# Reshaping a minibinder against a DUF4240 protein

The binder covers a surface of helices and loops on the target, a DUF4240 domain-containing protein from Actinomycetes. This surface includes a helix end bearing leucine and threonine, a glycine-rich loop, an acidic patch and the C-terminal stretch of the sequence shown.

Target sequence: MNTNEFWALIGEAARDGGTPDTVADRAATALARRDPSEIVGFERHLRRVLDASYKVDLFGAAYLVNGGCSDEGFDAFRGWLMVQGREAFARAVGEPDSLAELAAVRRAALTGEELGSERMLGVAATAHREATGEGLPEEPATKRPNTDDFWDFDDEDEVRRRFPRLAALFNEAPAE

Starting binder, 77 residues: SLRWSDRYIPDSPAGQIVERFQALGRELVRTGSPEAIAPMAAFLRTLDEKQREAGLTIIRFAVDEELVRRLLEALAQ

A model of the two together, with the target as the first chain:
Amino acid sequence: MNTNEFWALIGEAARDGGTPDTVADRAATALARRDPSEIVGFERHLRRVLDASYKVDLFGAAYLVNGGCSDEGFDAFRGWLMVQGREAFARAVGEPDSLAELAAVRRAALTGEELGSERMLGVAATAHREATGEGLPEEPATKRPNTDDFWDFDDEDEVRRRFPRLAALFNEAPAE
Amino acid sequence: SLRWSDRYIPDSPAGQIVERFQALGRELVRTGSPEAIAPMAAFLRTLDEKQREAGLTIIRFAVDEELVRRLLEALAQ
Repeated sequence: MNTNEFWALIGEAARDGGTPDTVADRAATALARRDPSEIVGFERHLRRVLDASYKVDLFGAAYLVNGGCSDEGFDAFRGWLMVQGREAFARAVGEPDSLAELAAVRRAALTGEELGSERMLGVAATAHREATGEGLPEEPATKRPNTDDFWDFDDEDEVRRRFPRLAALFNEAPAE
Repeated sequence: SLRWSDRYIPDSPAGQIVERFQALGRELVRTGSPEAIAPMAAFLRTLDEKQREAGLTIIRFAVDEELVRRLLEALAQ
């Protein structure tokens, strides 16, 4: 499975909307019809996307939007972000403040809903069990950046400097 | 000053305000009806000017202009 096929499968699953978990279920159903080697290929591509997007500033943005974020929470947040599409994902990785452009993020500021999909992270495992009756082959652990790169996500000045648009939605009084 | 992400501190006075704002916000998004507008307008009137403007800014970003207009009309009464 190549990059275009990975994103096309997610994009097709997301076409008719729904919750991120509903999209994940459709993706798993579609993937389960593929050869087991393609299912494993999807998991490998998903792990590459997670490795490439493990960025401190994106983590800080997820922390701001969700009101806190563990490593597992950051994985789930990026699962949700995959559902938003390839372009939105790539833009957010390079410019996390661009998350403020997403309707789901603006809505979360009003509703308090948490943005995440653990089920999106399990699409290949679900599909492989459906197709073969077995779980995925063993996969390498997700790599994380050096913790020395982390800044204090509770530091309001750093948040405002890095994410002025998200901070206006989640962290400060705009009328000042 | 009030932060709208203070939901992780729900027992504080600020956290209680955020929780109520977001509960009313969920109703506003789900229905968009007069029944959801009046309670939000009433709640916004209980806030100080800075808090009210912060809430209105979030609403303007999250819902369509028609709903915002109806909310502002209700708030003016």

The binder's N-terminal loop reaches target Val65, Gly67, Glu156 and Phe170, while its first and third helices gather around target Leu110 and Thr111. All structures and binding outcomes here are predictions, with no experimental measurements behind them. Each mutant is made from the working design, the best so far, and compared with it. Substituted residues always belong to the binder.

1. Gln22, in the first helix, rests against target Thr111 and Gly112. Does the Gln22 to Arg mutant gain or lose affinity? Prediction: it loses affinity. Arginine keeps both neighbours, but the binder shifts. Its loop gains hydrogen bonds to target Leu64 and Glu172 while losing contact with Gly67, so the cost may lie in the rearrangement.

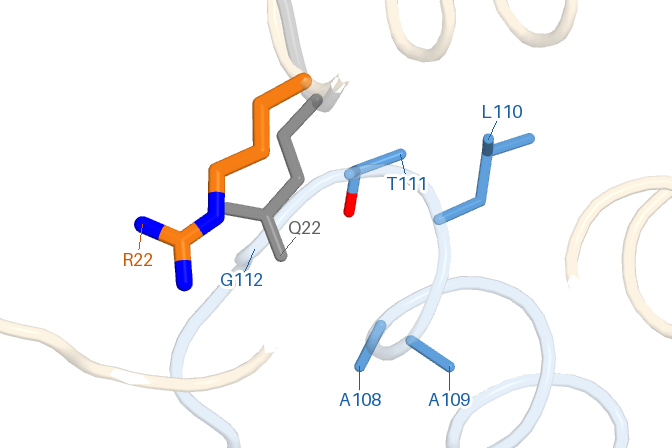
Gln22 to Arg beside target Thr111 and Gly112, with the old side chain gray, the new one orange and target residues blue. Throughout, dashed lines are the polar contacts of just the one model drawn; the text goes by what most predictions agree on, which may be fewer bonds.

2. Tyr8, in the loop, lies against target Gly67, while Glu53, in the third helix, has no steady partner. Does changing Tyr8 to Asn and Glu53 to Ile weaken binding? Prediction: yes, greatly. The mutant cannot be placed reliably on the target. Asparagine may be too short to replace tyrosine's packing, though either substitution could be responsible.

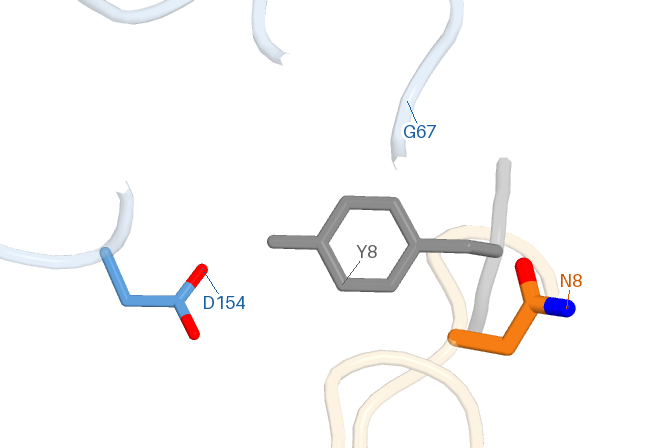
Tyr8 to Asn, overlaid on the earlier pose near target Gly67 and Asp154.

3. In the loop, Ser5 forms a backbone-to-backbone hydrogen bond with target Phe170, and Arg7 bonds to the backbone of target Val65. Should Ser5 to Phe with Arg7 to Thr enhance or reduce affinity? Prediction: the pair reduces it. No dependable binding arrangement emerges. Together, a bulky ring and a shorter polar side chain may disturb the loop's fit.

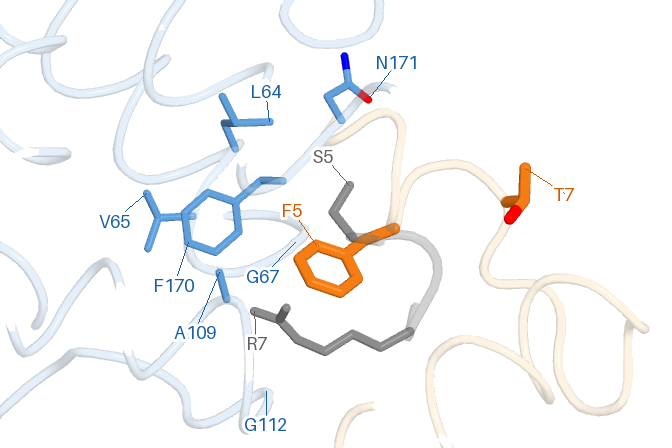
Ser5 to Phe and Arg7 to Thr, overlaid on the earlier pose near target Val65 and Phe170.

4. Tyr8 touches target Gly67, and Gly55, in the third helix, makes no lasting contact. Is affinity gained or lost with Tyr8 to Arg and Gly55 to Ala? Prediction: it is gained, and both substitutions enter the working design. Arg8 still touches target Gly67 and adds a hydrogen bond to Tyr63 and a salt bridge to Asp154. Charge pairing plausibly helps, but Ala55, still without a partner, could contribute by steadying its helix.

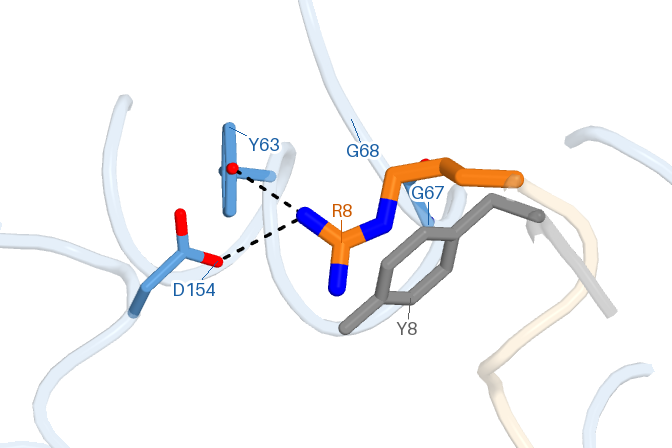
Tyr8 to Arg among target Tyr63, Gly67 and Asp154.

5. Met40, in the second helix, grazes target Leu110, and Ala54, in the third, currently has no steady contact. Do Met40 to Gln and Ala54 to Lys make a weaker binder? Prediction: yes, much weaker. Lys54 bonds to the backbone of target Ala168 and touches Glu172, while Gln40 has no stable partner. Replacing methionine with a polar residue may upset the binder's own packing.

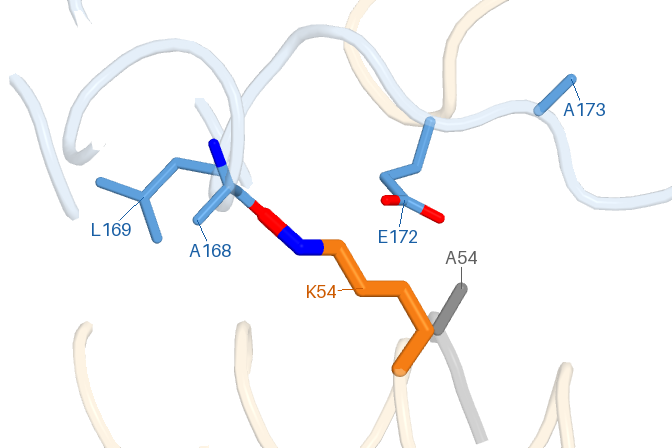
Ala54 to Lys near target Ala168 and Glu172.

6. In the first helix, Phe21 covers target Leu110, and Gln22 meets target Thr111 and Gly112. Is Phe21 to Gly with Gln22 to Ser expected to enhance or reduce affinity? Prediction: a large reduction. The binder's placement becomes uncertain. Both substitutions remove packing surface, and glycine may also loosen the helix.

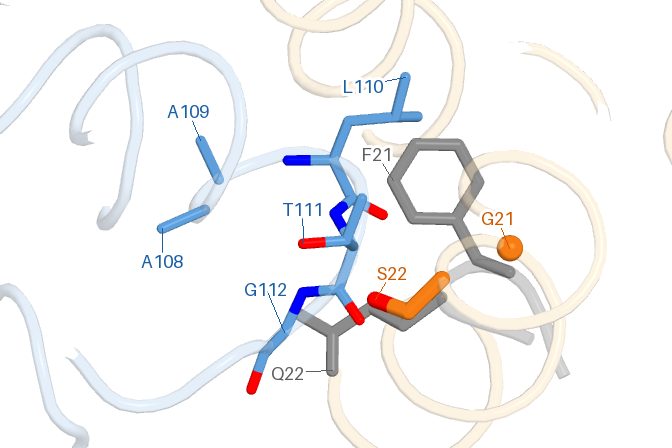
Phe21 to Gly and Gln22 to Ser, overlaid on the earlier pose near target Leu110, Thr111 and Gly112.

7. Neither Ile9, in the loop, nor Ala54 consistently touches the target. Does the mutant with Ile9 to Asn and Ala54 to Lys gain or lose affinity? Prediction: it gains, and both substitutions are kept. Asn9 finds no partner, but Lys54 bonds to the backbones of target Ala167 and Ala168, at a helix end where carbonyl oxygens suit a positive charge. Neither substitution is tested alone, but the result casts suspicion on Gln40 in mutant 5.

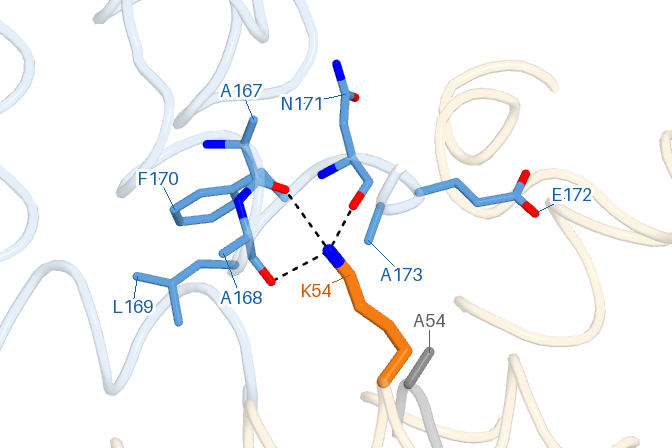
Ala54 to Lys beside target Ala167, Ala168 and Asn171.

8. Arg7 now bonds to the backbones of target Leu64 and Phe170, and Gln22 still meets target Thr111 and Gly112. Do Arg7 to Lys and Gln22 to Met weaken binding? Prediction: yes, they do. Met22 keeps the same neighbours, Lys7 switches to target Gly112, and binder Arg8 loses its packing against target Gly67. Either the altered loop or the loss of glutamine's amide could be the cause.

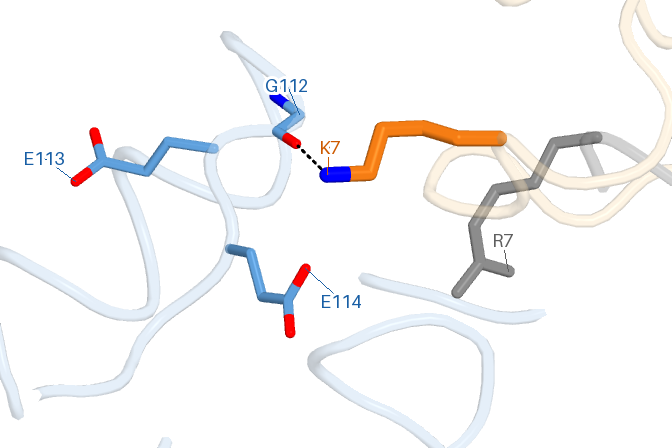
Arg7 to Lys near target Gly112 and Glu114, with the old binder overlaid on the new pose.

9. Phe61, in the third helix, lies against target Arg106 and Leu169, and its backbone bonds to that arginine. Should Phe61 to Trp enhance or reduce affinity? Prediction: neither, so the working design stands. Tryptophan makes the same contacts, suggesting that a larger ring has nothing more to offer here.

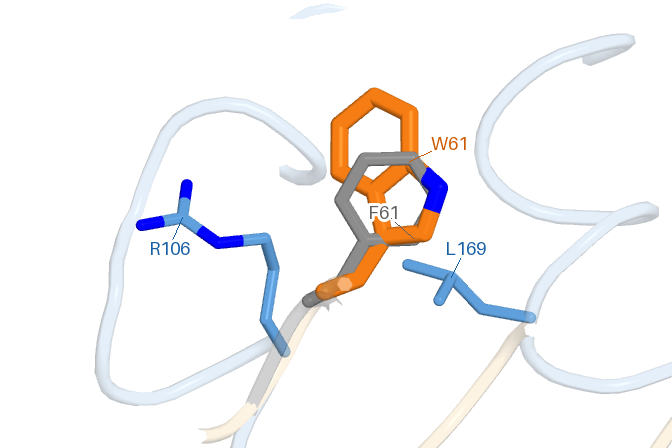
Phe61 to Trp beside target Arg106 and Leu169.

10. Phe61 contacts target Arg106 and Leu169, while binder Ala62 sits against target Leu110. Do Phe61 to Arg and Ala62 to Leu make a weaker binder? Prediction: yes, far weaker. The complex has no reliable arrangement. The new arginine may repel target Arg106, and leucine may crowd a space that fits alanine.

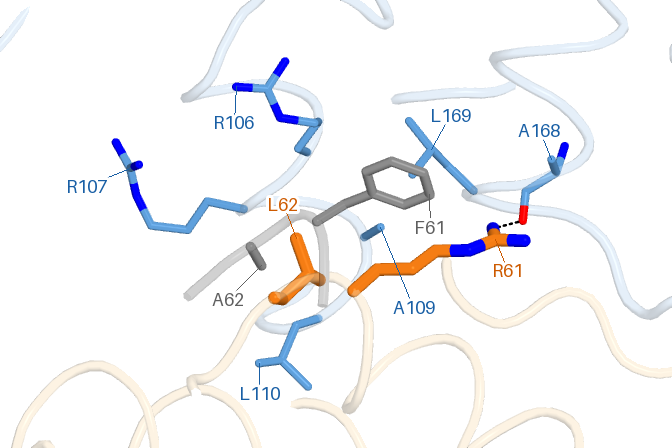
Phe61 to Arg and Ala62 to Leu near target Arg106, Leu110 and Leu169.

11. Gln22 lies where the target's helix ends, at Thr111 and Gly112. Is affinity gained or lost with Gln22 to Thr? Prediction: it is lost. Threonine retains both partners, and binder Trp4 gains packing against target Phe170, so the contacts do not explain the loss. Threonine's lower preference for helices might contribute.

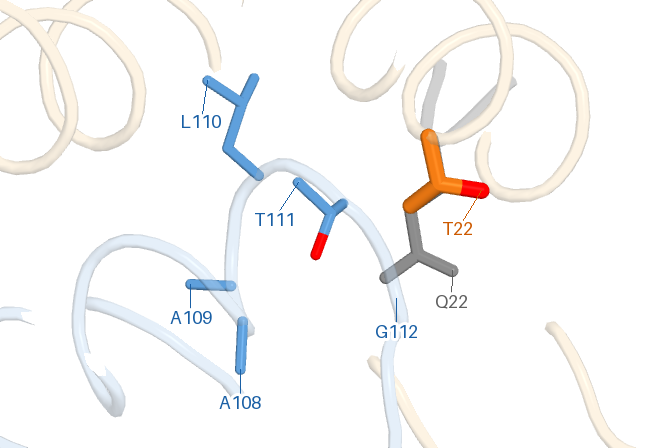
Gln22 to Thr beside target Thr111 and Gly112.

12. Phe61 spans target Arg106 and Leu169. Does trimming Phe61 to Ala weaken binding? Prediction: no, it strengthens binding, and Ala61 joins the working design. Alanine gives up target Leu169 but keeps the packing and backbone hydrogen bond with Arg106. The ring therefore seems dispensable, although the contacts do not show why removing it helps.

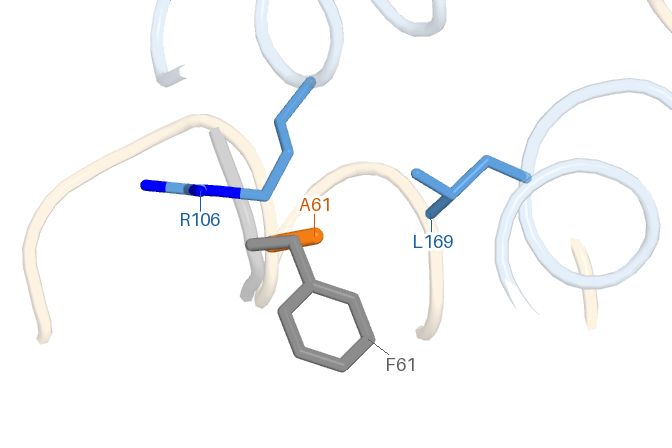
Phe61 to Ala beside target Arg106 and Leu169.

13. Trp4, in the loop, brushes target Leu169, Phe170 and Asn171, while Gln22 meets target Thr111 and Gly112. Is Trp4 to Phe with Gln22 to Arg expected to enhance or reduce affinity? Prediction: neither, and the pair is not kept. Phe4 has no lasting contact, and Arg22 keeps glutamine's partners. Arginine's cost in mutant 1 thus appears to depend on the surrounding sequence.

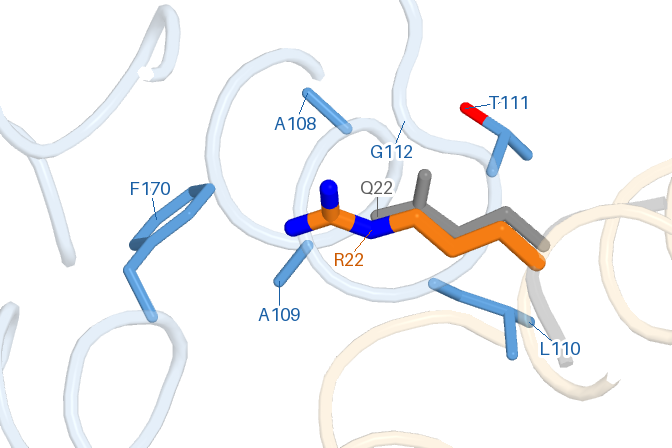
Gln22 to Arg near target Thr111, Gly112 and Phe170.

14. Ile58, in the third helix, nestles among target Ala109, Leu110 and Leu169. Does the Ile58 to Ala mutant gain or lose affinity? Prediction: it loses affinity. Alanine reaches only target Ala109, and binder Lys54 loses its bonds to target Ala167 and Ala168. New contacts from binder Trp4 fail to compensate, suggesting that this hydrophobic patch needs isoleucine's bulk.

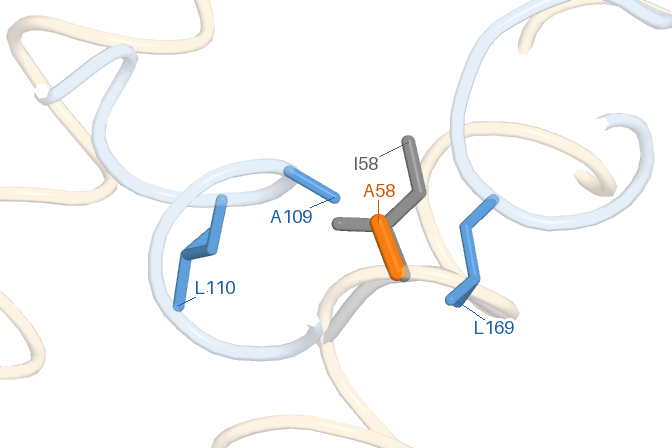
Ile58 to Ala among target Ala109, Leu110 and Leu169.

15. Arg8 engages target Tyr63, Gly67 and Asp154, and binder Ala61 meets target Arg106. Do Arg8 to Glu and Ala61 to Val weaken binding? Prediction: yes, severely. Val61 preserves alanine's contacts, whereas Glu8 holds none of arginine's. Reversing the charge near target Asp154 is the likelier cause, though a cost from valine cannot be excluded.

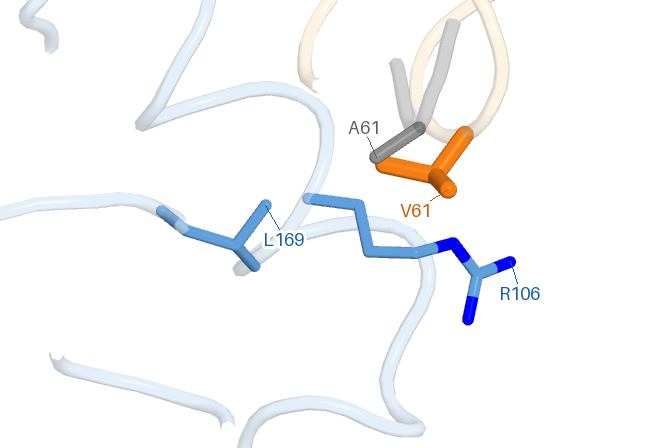
Ala61 to Val beside target Arg106 and Leu169.

16. In the loop, Leu2 bonds through its backbone to target Glu172, and Arg7 now bonds to the backbones of target Val65 and Asn66. Should Leu2 to Lys with Arg7 to Glu enhance or reduce affinity? Prediction: neither, so the working design stays. Both positions lose their contacts, and binder Asp6 comes near the like-charged target Glu156. The contacts leave this tolerance unexplained.

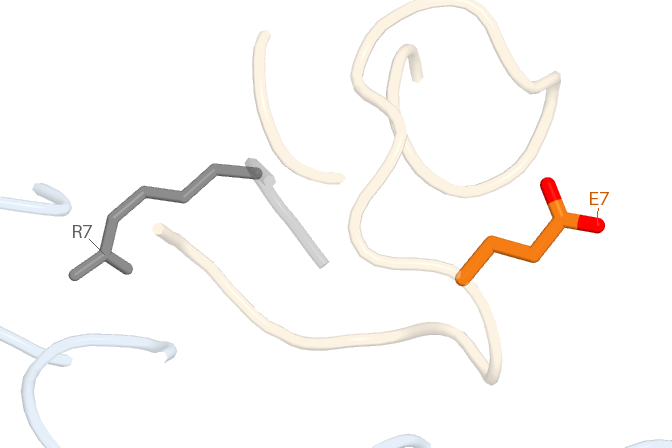
Arg7 to Glu, with the old binder overlaid on the new pose and no target residue near enough to draw.

17. Trp4 skims target Leu169, Phe170 and Asn171, and binder Phe21 rests on target Leu110. Is affinity gained or lost with Trp4 to Leu and Phe21 to Met? Prediction: it is roughly conserved, and neither is adopted. The binder shifts, leaving Leu4 lightly against target Asn171 and Met21 lightly against target Ala109 and Leu110. Methionine may preserve hydrophobic bulk that glycine lacks in mutant 6.

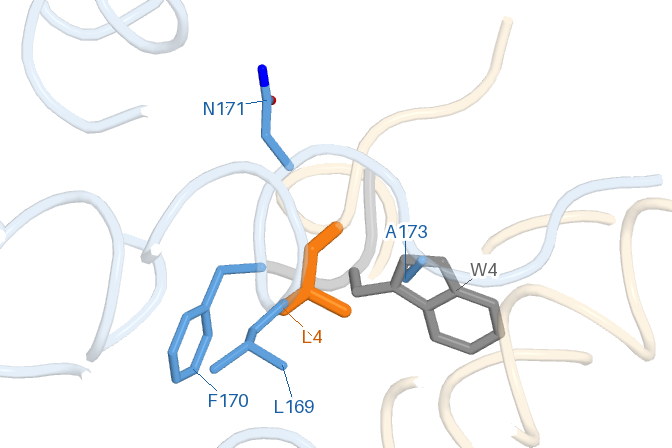
Trp4 to Leu near target Leu169, Phe170 and Asn171.

18. Arg3, in the loop, forms salt bridges with target Asp154 and Glu156. Does Arg3 to Asn make a weaker binder? Prediction: no, binding is about the same, and Arg3 stays. Asn3 forms a hydrogen bond with target Glu156 and, through its backbone, with Glu172. These bonds may offset the lost charge pairing.

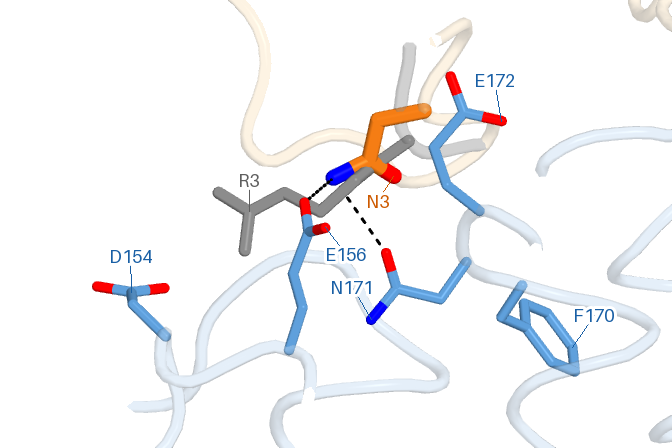
Arg3 to Asn near target Asp154, Glu156 and Glu172.

The best design overall is mutant 12, which carries Tyr8 to Arg, Ile9 to Asn, Ala54 to Lys, Gly55 to Ala and Phe61 to Ala. It is predicted to bind far better than the start, and its interface is modelled with confidence.

Final sequence: SLRWSDRRNPDSPAGQIVERFQALGRELVRTGSPEAIAPMAAFLRTLDEKQREKALTIIRAAVDEELVRRLLEALAQ

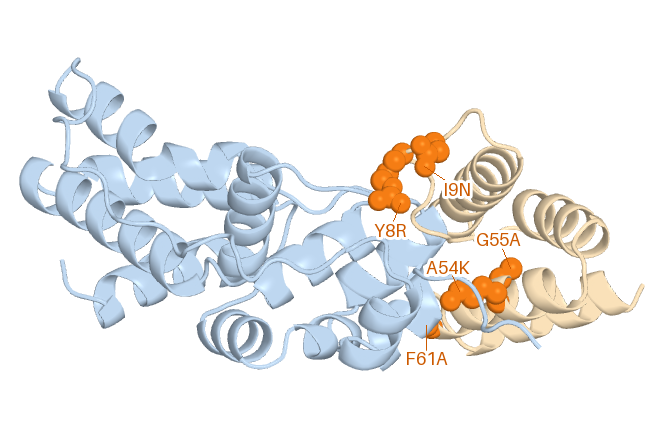
The whole final complex, with the target pale blue, the binder pale orange and side chains that differ from the start as orange spheres.

The predictions favor a hydrophobic centre around target Leu110, formed by binder Phe21, Ile58 and Ala62. The case for bulk is clearest at position 58, while position 21 also appears to accept methionine. Alanine does best at 61, facing target Arg106, and nothing tried improves on glutamine at 22. Binder Arg26 and Val29 contact target Thr111, and binder Lys50 lies along the target's tail, but these remain untested.

Around that centre, the predictions favor long, positive side chains: Arg8 toward target Tyr63 and Asp154, and Lys54 toward the backbone of target Ala167 and Ala168, although each arrives with a companion substitution. Binder positions 2 to 4 are more forgiving. The changes to avoid are shrinking Ile58 and, judging from paired substitutions, placing an acidic or short side chain at 8, glycine at 21, glutamine at 40, or arginine at 61 together with leucine at 62.